Side chains at an antibody interface with ThiS

A glutamate on a loop, beside a strand bearing a phenylalanine, marks the site this antibody Fv covers on ThiS, a thiamine biosynthesis protein from Gemmatimonadaceae. All structures and binding effects here are computed estimates that await experimental confirmation.

Target sequence: MSHADIRVFVNERGVSVPAGSTALAAVRALFPEDADGIEAGRLRLTDSRGLPTAADTPVSGGAIFRVVTARERLEDASA

Starting design: VH: QVQLVQSGAEVKKPGSSVKVSCKASGGSFSDFWMHWVRQAPGQGLEWIGRIVPLIDDTNYNQKFKGRATITADKSTSTAYMELSSLRSEDTAVYYCARTGNDPPASLAYWGQGTLVTVSS VL: QIQLTQSPSSLSASVGDRVTITCSASSSEGDLYWYQQKPGKAPKAWIYYTDKLESGVPSRFSGSGSGTDYTLTISSLQPEDFATYYCQQQYMDVRTFGGGTKVEIK

Structure prediction before any mutation:
């Protein structure tokens, strides 16, 4: 008996993933290069408001994830 | 087959409110987002906001925050957009639009539009 | 807030011409889409993620760009291509349309 798929969103693009999947697995199902980027630290994962989301977060139905560029910390030229 | 059918045209006086409906068919309503976009006569497209009906989450263009209210009724597969304190510059065709299935990024399905005319 | 400037606002061209429309964003963050709209009709999704054609869009259309500067190009304009084209940038949940470029027959 298999688990039912659930629907989540990555950058407003929907994907059905098995129950128990992680946010990173949902990204990889749609955007494998972005998933690689998240693992490499070039990209980061947020919720719909831009708040950080852990890549290993288990998904629930209707979860919204955003893949964004990892931002450099600002550089203070006076230091 | 996805179809978005909107309520009919409305004529409104300044200061009043309008509520436009958008009934979705041919797909699972709760699994998709619904956006509202307007277009004044002879002018460009303007995004108003969106709802994610599955989780009842909304976000609005800052220009309309405080005046626009987007809601959804999953039991009737219908989204609504209410605009209050109407002014003549709110005269426009109001569209509901939904993201596509593949790719679900751009707004691939559109209602027929609802003309709202605001005049004294 | 994201602002999009499309250029030109309108243009006249002949069938067979190469047409280029530009879209400049105030921010380099976000995804860039294009829509085609004919008079009296709702917009149609046309190009997504800068350069990917929606299903059914003819191969004479292409998109390019990065950062803040994007283009839509029609390599050989056809009669059915006379329309207004809008860019849209999406950042997080927010979508912003450009002002549109009307392509008219000369």
């Amino acid at each position: 008996m298999s688990h039912a798929d659930i629907r989540v969103f990555v950058n407003e693009r929907g994907v059905s993933v098995p129950a128990g999947s992680t946010a990173l697995a949902a990204v990889r199902a749609l955007f494998p290069e972005d998933a690689d980027g998240i693992e490499a630290g070039r990209l980061r994962l947020t919720d719909s408001r831009g708040l950080p989301t852990a890549a290993d977060t288990p998904v629930s139905g209707g979860a919204i994830f955003r893949v964004v560029t990892a931002r450099e910390r600002l550089e203070d030229a006076s230091a | 087959q996805v179809q978005l059918v909107q309520s009919g045209a409305e004529v409104k006086k300044p200061g009043s409110s309008v509520k436009v409906s958008c009934k979705a068919s041919g797909g699972s309503f709760s699994d998709f987002w619904m956006h509202w976009v307007r277009q004044a006569p002879g002018q460009g497209l303007e995004w108003i906001g969106r709802i994610v009906p599955l989780i009842d989450d909304t976000n609005y263009n800052q220009k309309f925050k405080g005046r626009a209210t987007i809601t959804a009724d999953k039991s009737t597969s219908t989204a609504y957009m209410e605009l209050s304190s109407l002014r003549s510059e709110d005269t426009a065709v109001y569209y509901c639009a939904r993201t596509g299935n593949d790719p679900p990024a751009s707004l691939a399905y559109w209602g027929q539009g609802t003309l709202v005319t605001v005049s004294s | 807030q994201i602002q999009l400037t499309q250029s030109p606002s309108s243009l006249s061209a002949s069938v067979g011409d190469r047409v280029t429309i530009t879209c400049s964003a105030s921010s380099s963050e976000g995804d860039l889409y294009w829509y085609q709209q004919k008079p009296g009709k709702a917009p149609k999704a046309w190009i997504y993620y800068t350069d990917k054609l929606e299903s059914g869009v003819p191969s004479r259309f292409s998109g390019s760009g990065s950062g803040t500067d994007y283009t839509l190009t029609i390599s050989s304009l056809q009669p059915e291509d006379f329309a207004t084209y809008y860019c849209q940038q999406q950042y997080m949940d927010v979508r912003t349309f450009g002002g549109g470029t009307k392509v008219e027959i000369k």

Binder residues carry H: for the heavy chain or L: for the light chain, and are numbered sequentially along each. Residues without a prefix belong to the target. The start serves as the working design, the reference for each step, until a variant outranks it.

Step 1. Is complex formation with the target favoured or disfavoured by L:Tyr91Glu?

Result: Neither; predicted formation is essentially unaffected. Neither the ring nor the acid holds a lasting target contact from this CDR-L3 position, which may explain the indifference. The mutation is not kept.

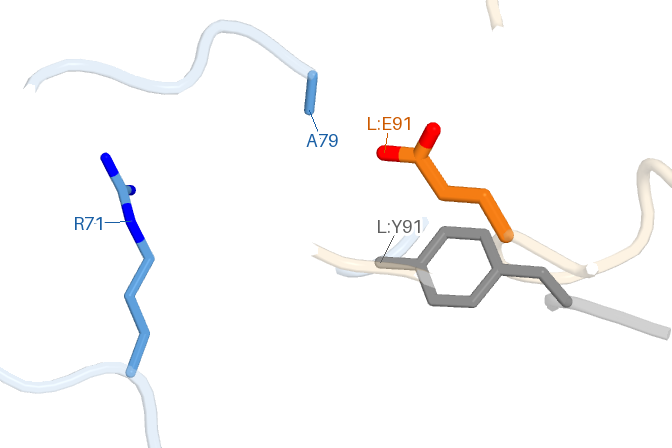
L:Tyr91Glu is shown with Arg71 and Ala79, with the old side chain gray, the new one orange and target residues blue. Throughout, dashed lines are the polar contacts of just the one model drawn; the description keeps to bonds found in a majority of the models.

Step 2. Is binding to the target diminished in the L:Met92Ile variant?

Result: No, predicted binding is about the same. Methionine in CDR-L3 lies against Gly50, Arg66 and Val68, whereas isoleucine rests on the loop of Ser48, Arg49 and Gly50. The backbone hydrogen bond to Arg66 survives, and the packing seems an even trade. Methionine stays.

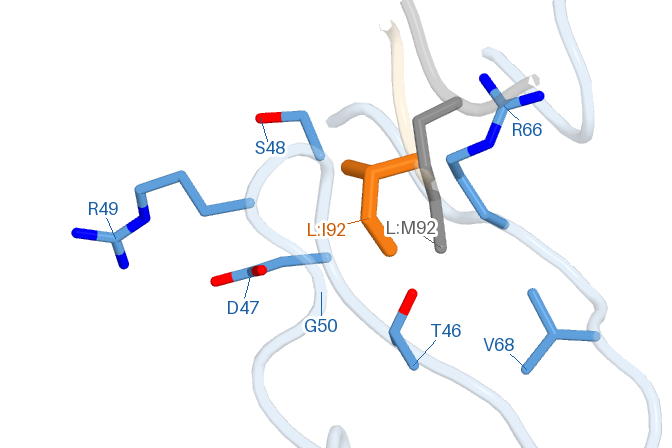
L:Met92Ile is shown with Ser48, Arg49, Gly50, Arg66 and Val68.

Step 3. Could you tell me whether H:Val52Lys/L:Tyr49Phe improves affinity for the target?

Result: No, predicted affinity drops sharply. H:Val52 in CDR-H2 sits against Phe9, while L:Tyr49 in CDR-L2 only grazes Asn11. The variant cannot be placed reliably on the target and is dropped. A long, charged lysine beside the Phe9 ring is the likelier culprit, though neither mutation is tested alone.

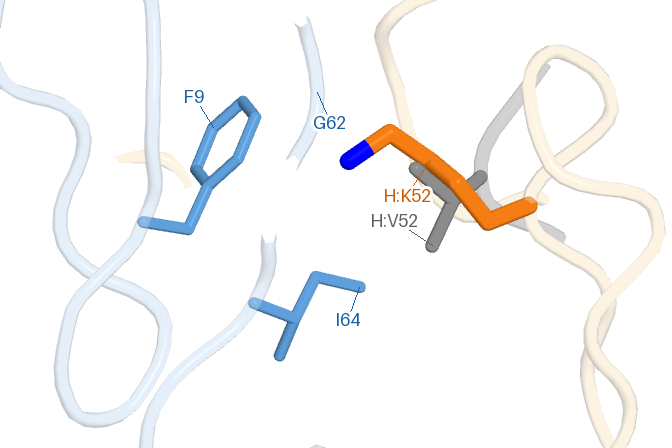
H:Val52Lys is shown with Phe9, Gly62 and Ile64.

Step 4. True or false: L:Met92Asp/L:Asp93Ala would cost the binder some of its binding?

Result: False; predicted binding is retained. The methionine's contacts and the salt bridge from L:Asp93 to Arg66 give way to glancing touches. The binder shifts, losing contacts with Gly62 and Arg13 and the hydrogen bond from L:Gln90 to Glu12. In possible compensation, H:Ala105 meets Asn11 and L:Asp31 hydrogen-bonds to the Thr69 backbone. The working design is unchanged.

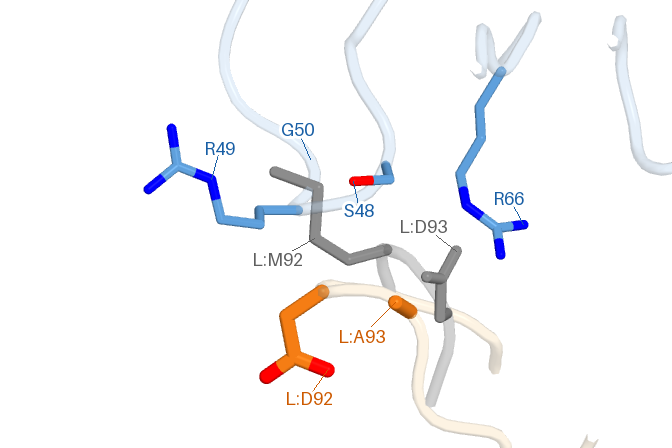
L:Met92Asp/L:Asp93Ala is shown with Ser48, Arg49, Gly50 and Arg66, with the old binder overlaid on the new pose.

Step 5. Does H:Trp33His make this a better binder?

Result: No, it is predicted to be much the same. Tryptophan in CDR-H1 covers Phe9, Glu12 and Ile64. Histidine loses Ile64 but keeps the others, suggesting that a smaller flat ring can serve. Tryptophan stays in the working design.

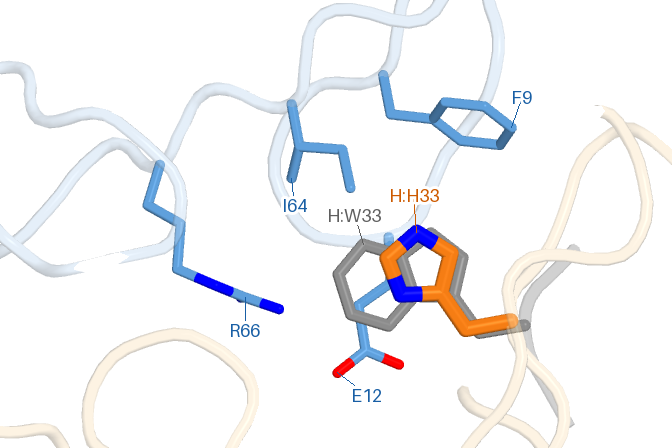
H:Trp33His is shown with Phe9, Glu12, Ile64 and Arg66, with the old binder overlaid on the new pose.

Step 6. Is complex formation favoured or disfavoured by H:Phe32Asp?

Result: Favoured, by prediction. This CDR-H1 phenylalanine only brushes Phe9, and aspartate has no persistent target contact. The pose moves, and L:Met92 loses its packing and backbone hydrogen bond with Arg66. The contacts do not explain the gain. H:Phe32Asp joins the working design.

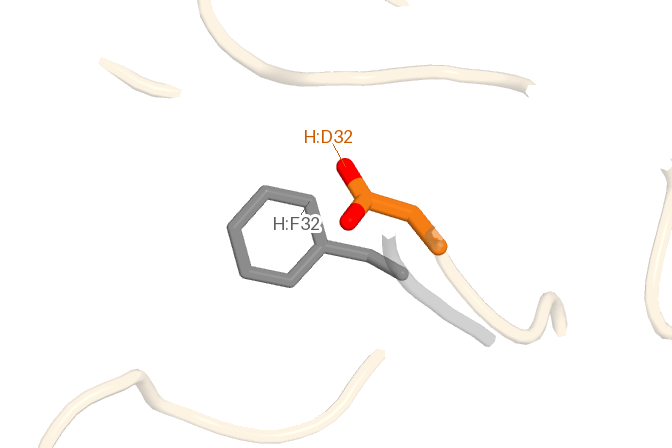
H:Phe32Asp is shown with the old binder overlaid on the new pose and no target residue near enough to draw.

Step 7. Is binding diminished in the H:Trp33Lys/H:His35Thr variant?

Result: Yes, predicted binding is greatly diminished. The mutations remove both the ring against Phe9, Glu12 and Ile64 and the histidine that hydrogen-bonds to Glu12, and no dependable pose emerges. Lysine lacks a flat face, and threonine may be too short to reach the glutamate. Either could be responsible, and neither is kept.

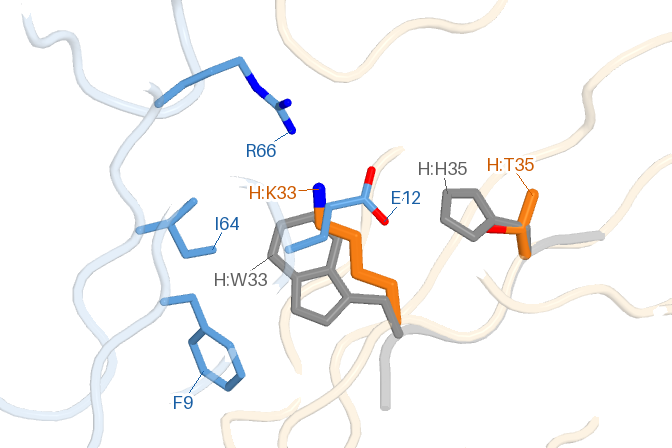
H:Trp33Lys/H:His35Thr is overlaid on the earlier design's pose, with Phe9, Glu12, Ile64 and Arg66.

Step 8. Could you tell me whether H:Leu54Glu/L:Ser28Ile improves affinity?

Result: No, predicted affinity drops. Leucine in CDR-H2 leans on Arg7 and Phe9; glutamate keeps Phe9 and forms a salt bridge with Arg7. In CDR-L1, serine's faint touch on Arg71 becomes isoleucine packing against Arg73. As the pose shifts, H:Asp31 gains a backbone hydrogen bond with Gly14 and H:Thr99 meets Glu12, but H:Ile55 leaves Gly62 and Ile64 for Phe9. An exposed salt bridge may not repay the lost packing. The pair is set aside.

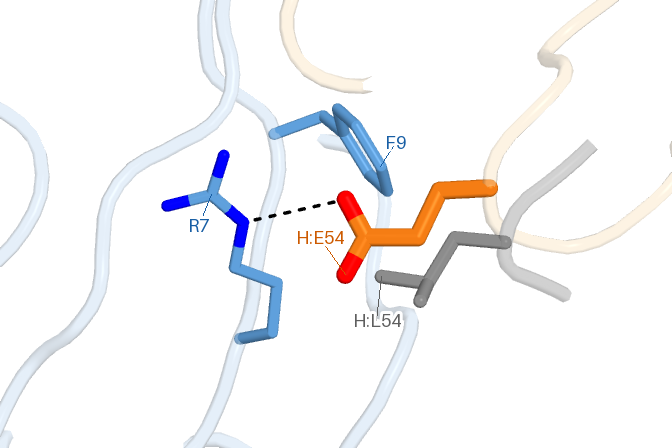
H:Leu54Glu is shown with Arg7 and Phe9.

Step 9. True or false: H:Pro104Thr would cost the binder some of its binding?

Result: True, much of the predicted binding is lost. Proline in CDR-H3 rests against Arg13, and the threonine variant has no trustworthy placement. Because its ring restricts the backbone, proline may shape the loop as well as supply a contact. It stays.

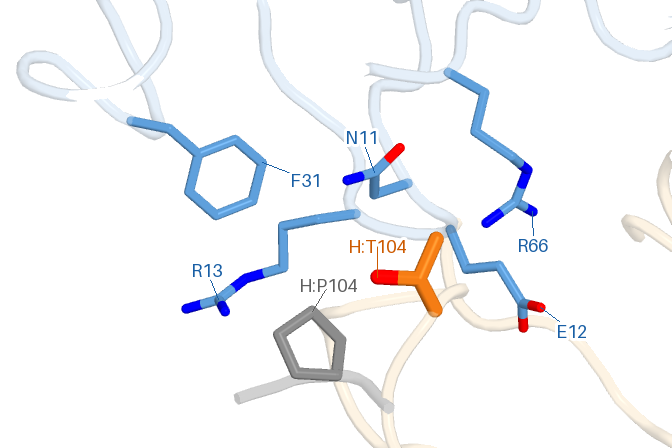
H:Pro104Thr is overlaid on the earlier design's pose, with Asn11, Glu12, Arg13 and Phe31.

Step 10. Does H:Trp33Met make this a better binder?

Result: No, it is predicted to be a far worse one. With methionine replacing the ring against Phe9, Glu12 and Ile64, the pose becomes uncertain. Since histidine is tolerated here, a flat, rigid shape seems to matter more than hydrophobicity alone. The mutation is dropped.

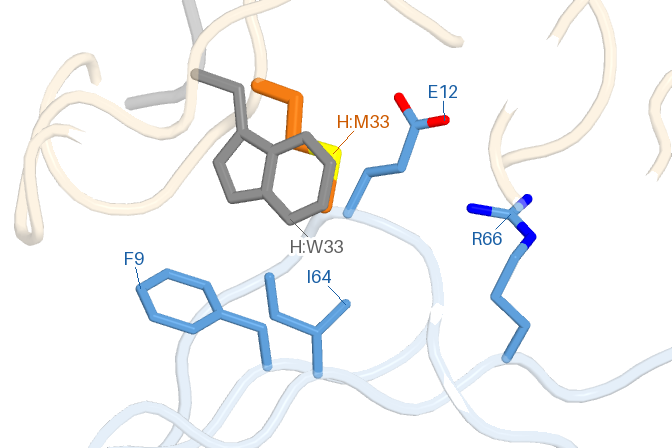
H:Trp33Met is shown with Phe9, Glu12, Ile64 and Arg66.

Step 11. Is complex formation favoured or disfavoured by H:Leu54Glu/L:Glu29Asp?

Result: Disfavoured, as computed. H:Glu54 again bridges to Arg7, and H:Ile55 again trades Gly62 and Ile64 for Phe9. The Gly14 hydrogen bond reappears and H:Asp32 pairs with Arg13. In CDR-L1, either acid only skims Arg71, and aspartate also brushes Arg44. The parallel with step 8 points to H:Leu54Glu without isolating it. Neither mutation is kept.

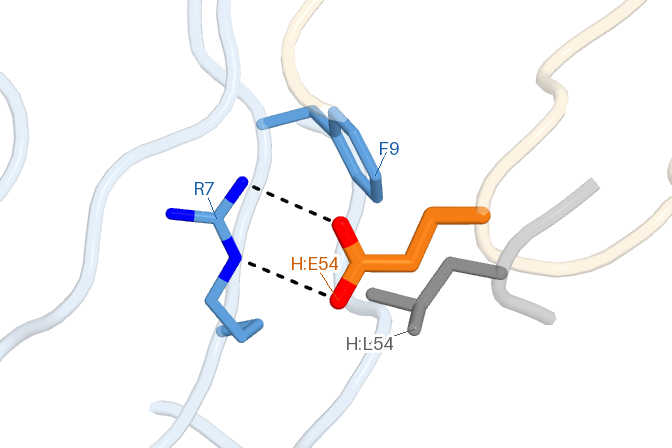
H:Leu54Glu is shown beside Arg7 and Phe9.

Step 12. Is binding diminished in the L:Asp31Tyr/L:Met92Gly variant?

Result: No; predicted binding is enhanced. In CDR-L1, aspartate's hydrogen bond to Thr69 is exchanged for a tyrosine that bonds to the Val67 backbone and lies against Val68. Glycine gives up methionine's packing on Arg49 and Gly50 but restores the backbone hydrogen bond to Arg66. Neighbouring L:Tyr91 now rests on Gly50 and bonds to its backbone. Glycine may let CDR-L3 settle closer, though the credit cannot be divided. Both mutations enter the working design.

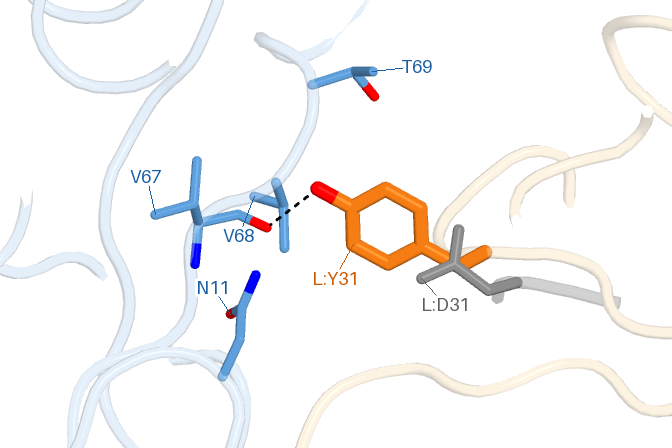
L:Asp31Tyr is shown with Asn11, Val67, Val68 and Thr69.

Step 13. Could you tell me whether H:Arg50Asn improves affinity?

Result: No, predicted affinity drops steeply. This CDR-H2 arginine only just reaches Ser48 and Ile64, and asparagine holds no lasting contact. L:Tyr91 also loses its hydrogen bond to Gly50. These changes hardly explain so large an effect; perhaps the arginine supports nearby binder loops. It is retained.

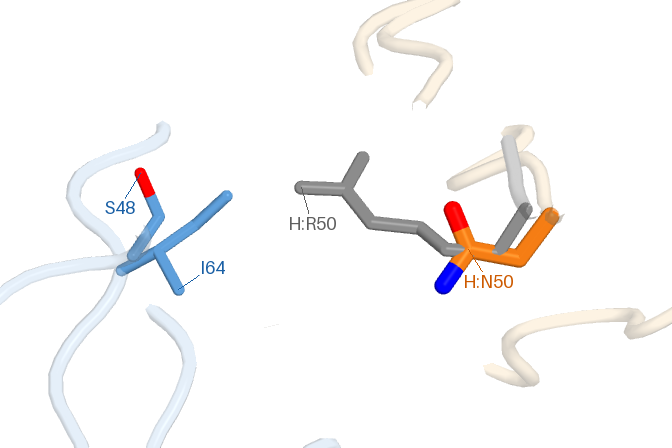
H:Arg50Asn is shown with Ser48 and Ile64.

Step 14. True or false: H:Trp33Phe/L:Tyr31Asp would cost the binder some of its binding?

Result: False; it is predicted to gain binding. Phenylalanine preserves the ring's packing against Phe9, Glu12 and Ile64. The restored aspartate gives up the Val67 bond but nestles against Val68 and Thr69, hydrogen-bonding to the Thr69 side chain and the backbone of Thr69 and Ala70. A small carboxylate suits such a helix start, where backbone amides are exposed. Elsewhere, H:Asp31 meets Gly14, H:Ile55 meets Phe9 and the L:Glu29 backbone bonds to Arg44, while L:Tyr91 loses its Gly50 hydrogen bond. Both mutations are carried forward, their separate contributions unknown.

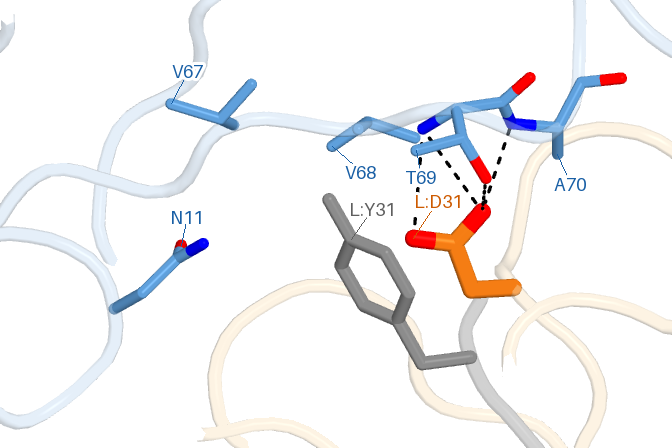
L:Tyr31Asp is shown with Val67, Val68, Thr69 and Ala70.

Step 15. Does L:Asp31Leu/L:Tyr49Trp make this a better binder?

Result: No, it is predicted to be a worse one. Leucine still touches Val68 and Thr69 but cannot make aspartate's hydrogen bonds. Tryptophan keeps tyrosine's contact with Thr69 and adds Leu43. H:Pro104 parts from Arg13, and L:Glu29 from Arg44. The lost contacts plausibly outweigh the added packing, and the pair is dropped.

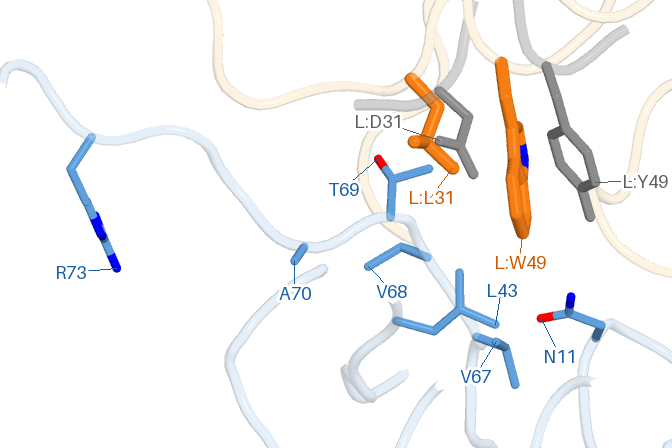
L:Asp31Leu/L:Tyr49Trp is shown with Leu43, Val68, Thr69 and Ala70.

The best design overall comes from step 14 and differs from the start by H:Phe32Asp/H:Trp33Phe/L:Met92Gly. It is predicted to bind far better than the start, with a confidently modelled interface.

Final design: VH: QVQLVQSGAEVKKPGSSVKVSCKASGGSFSDDFMHWVRQAPGQGLEWIGRIVPLIDDTNYNQKFKGRATITADKSTSTAYMELSSLRSEDTAVYYCARTGNDPPASLAYWGQGTLVTVSS VL: QIQLTQSPSSLSASVGDRVTITCSASSSEGDLYWYQQKPGKAPKAWIYYTDKLESGVPSRFSGSGSGTDYTLTISSLQPEDFATYYCQQQYGDVRTFGGGTKVEIK

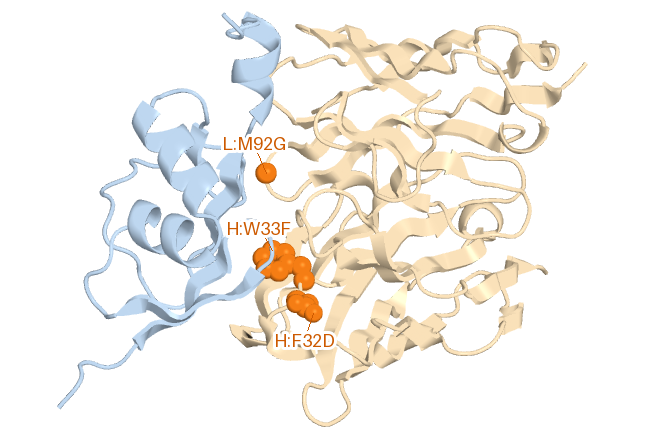
The final complex is shown with the target pale blue, the binder pale orange and side chains that differ from the start as orange spheres.

On the heavy chain, the predictions favour a flat ring at H:33 against Phe9, Glu12 and Ile64, with nonpolar H:Val52, H:Leu54 and H:Ile55 gathered around Phe9. They also favour proline at H:104 beside Arg13, and aspartate at H:32 and arginine at H:50 despite little direct contact. Glu12 is met by a hydrogen bond from H:His35 and a salt bridge from L:Arg95.

On the light chain, the favoured designs have a hydrogen-bonding side chain at L:31, facing Val67 through Ala70, and glycine at L:92, its backbone bonded to Arg66. In the final model, the acids H:Asp31, L:Asp51 and L:Asp93 pair with Arg7, Arg73 and Arg66 respectively, though an added salt bridge is no guarantee of a predicted gain. The predictions argue against flexible chains at H:33, threonine at H:104 and asparagine at H:50. Less certainly, because these come in pairs, they disfavour charge at H:52 or H:54 and a purely nonpolar side chain at L:31.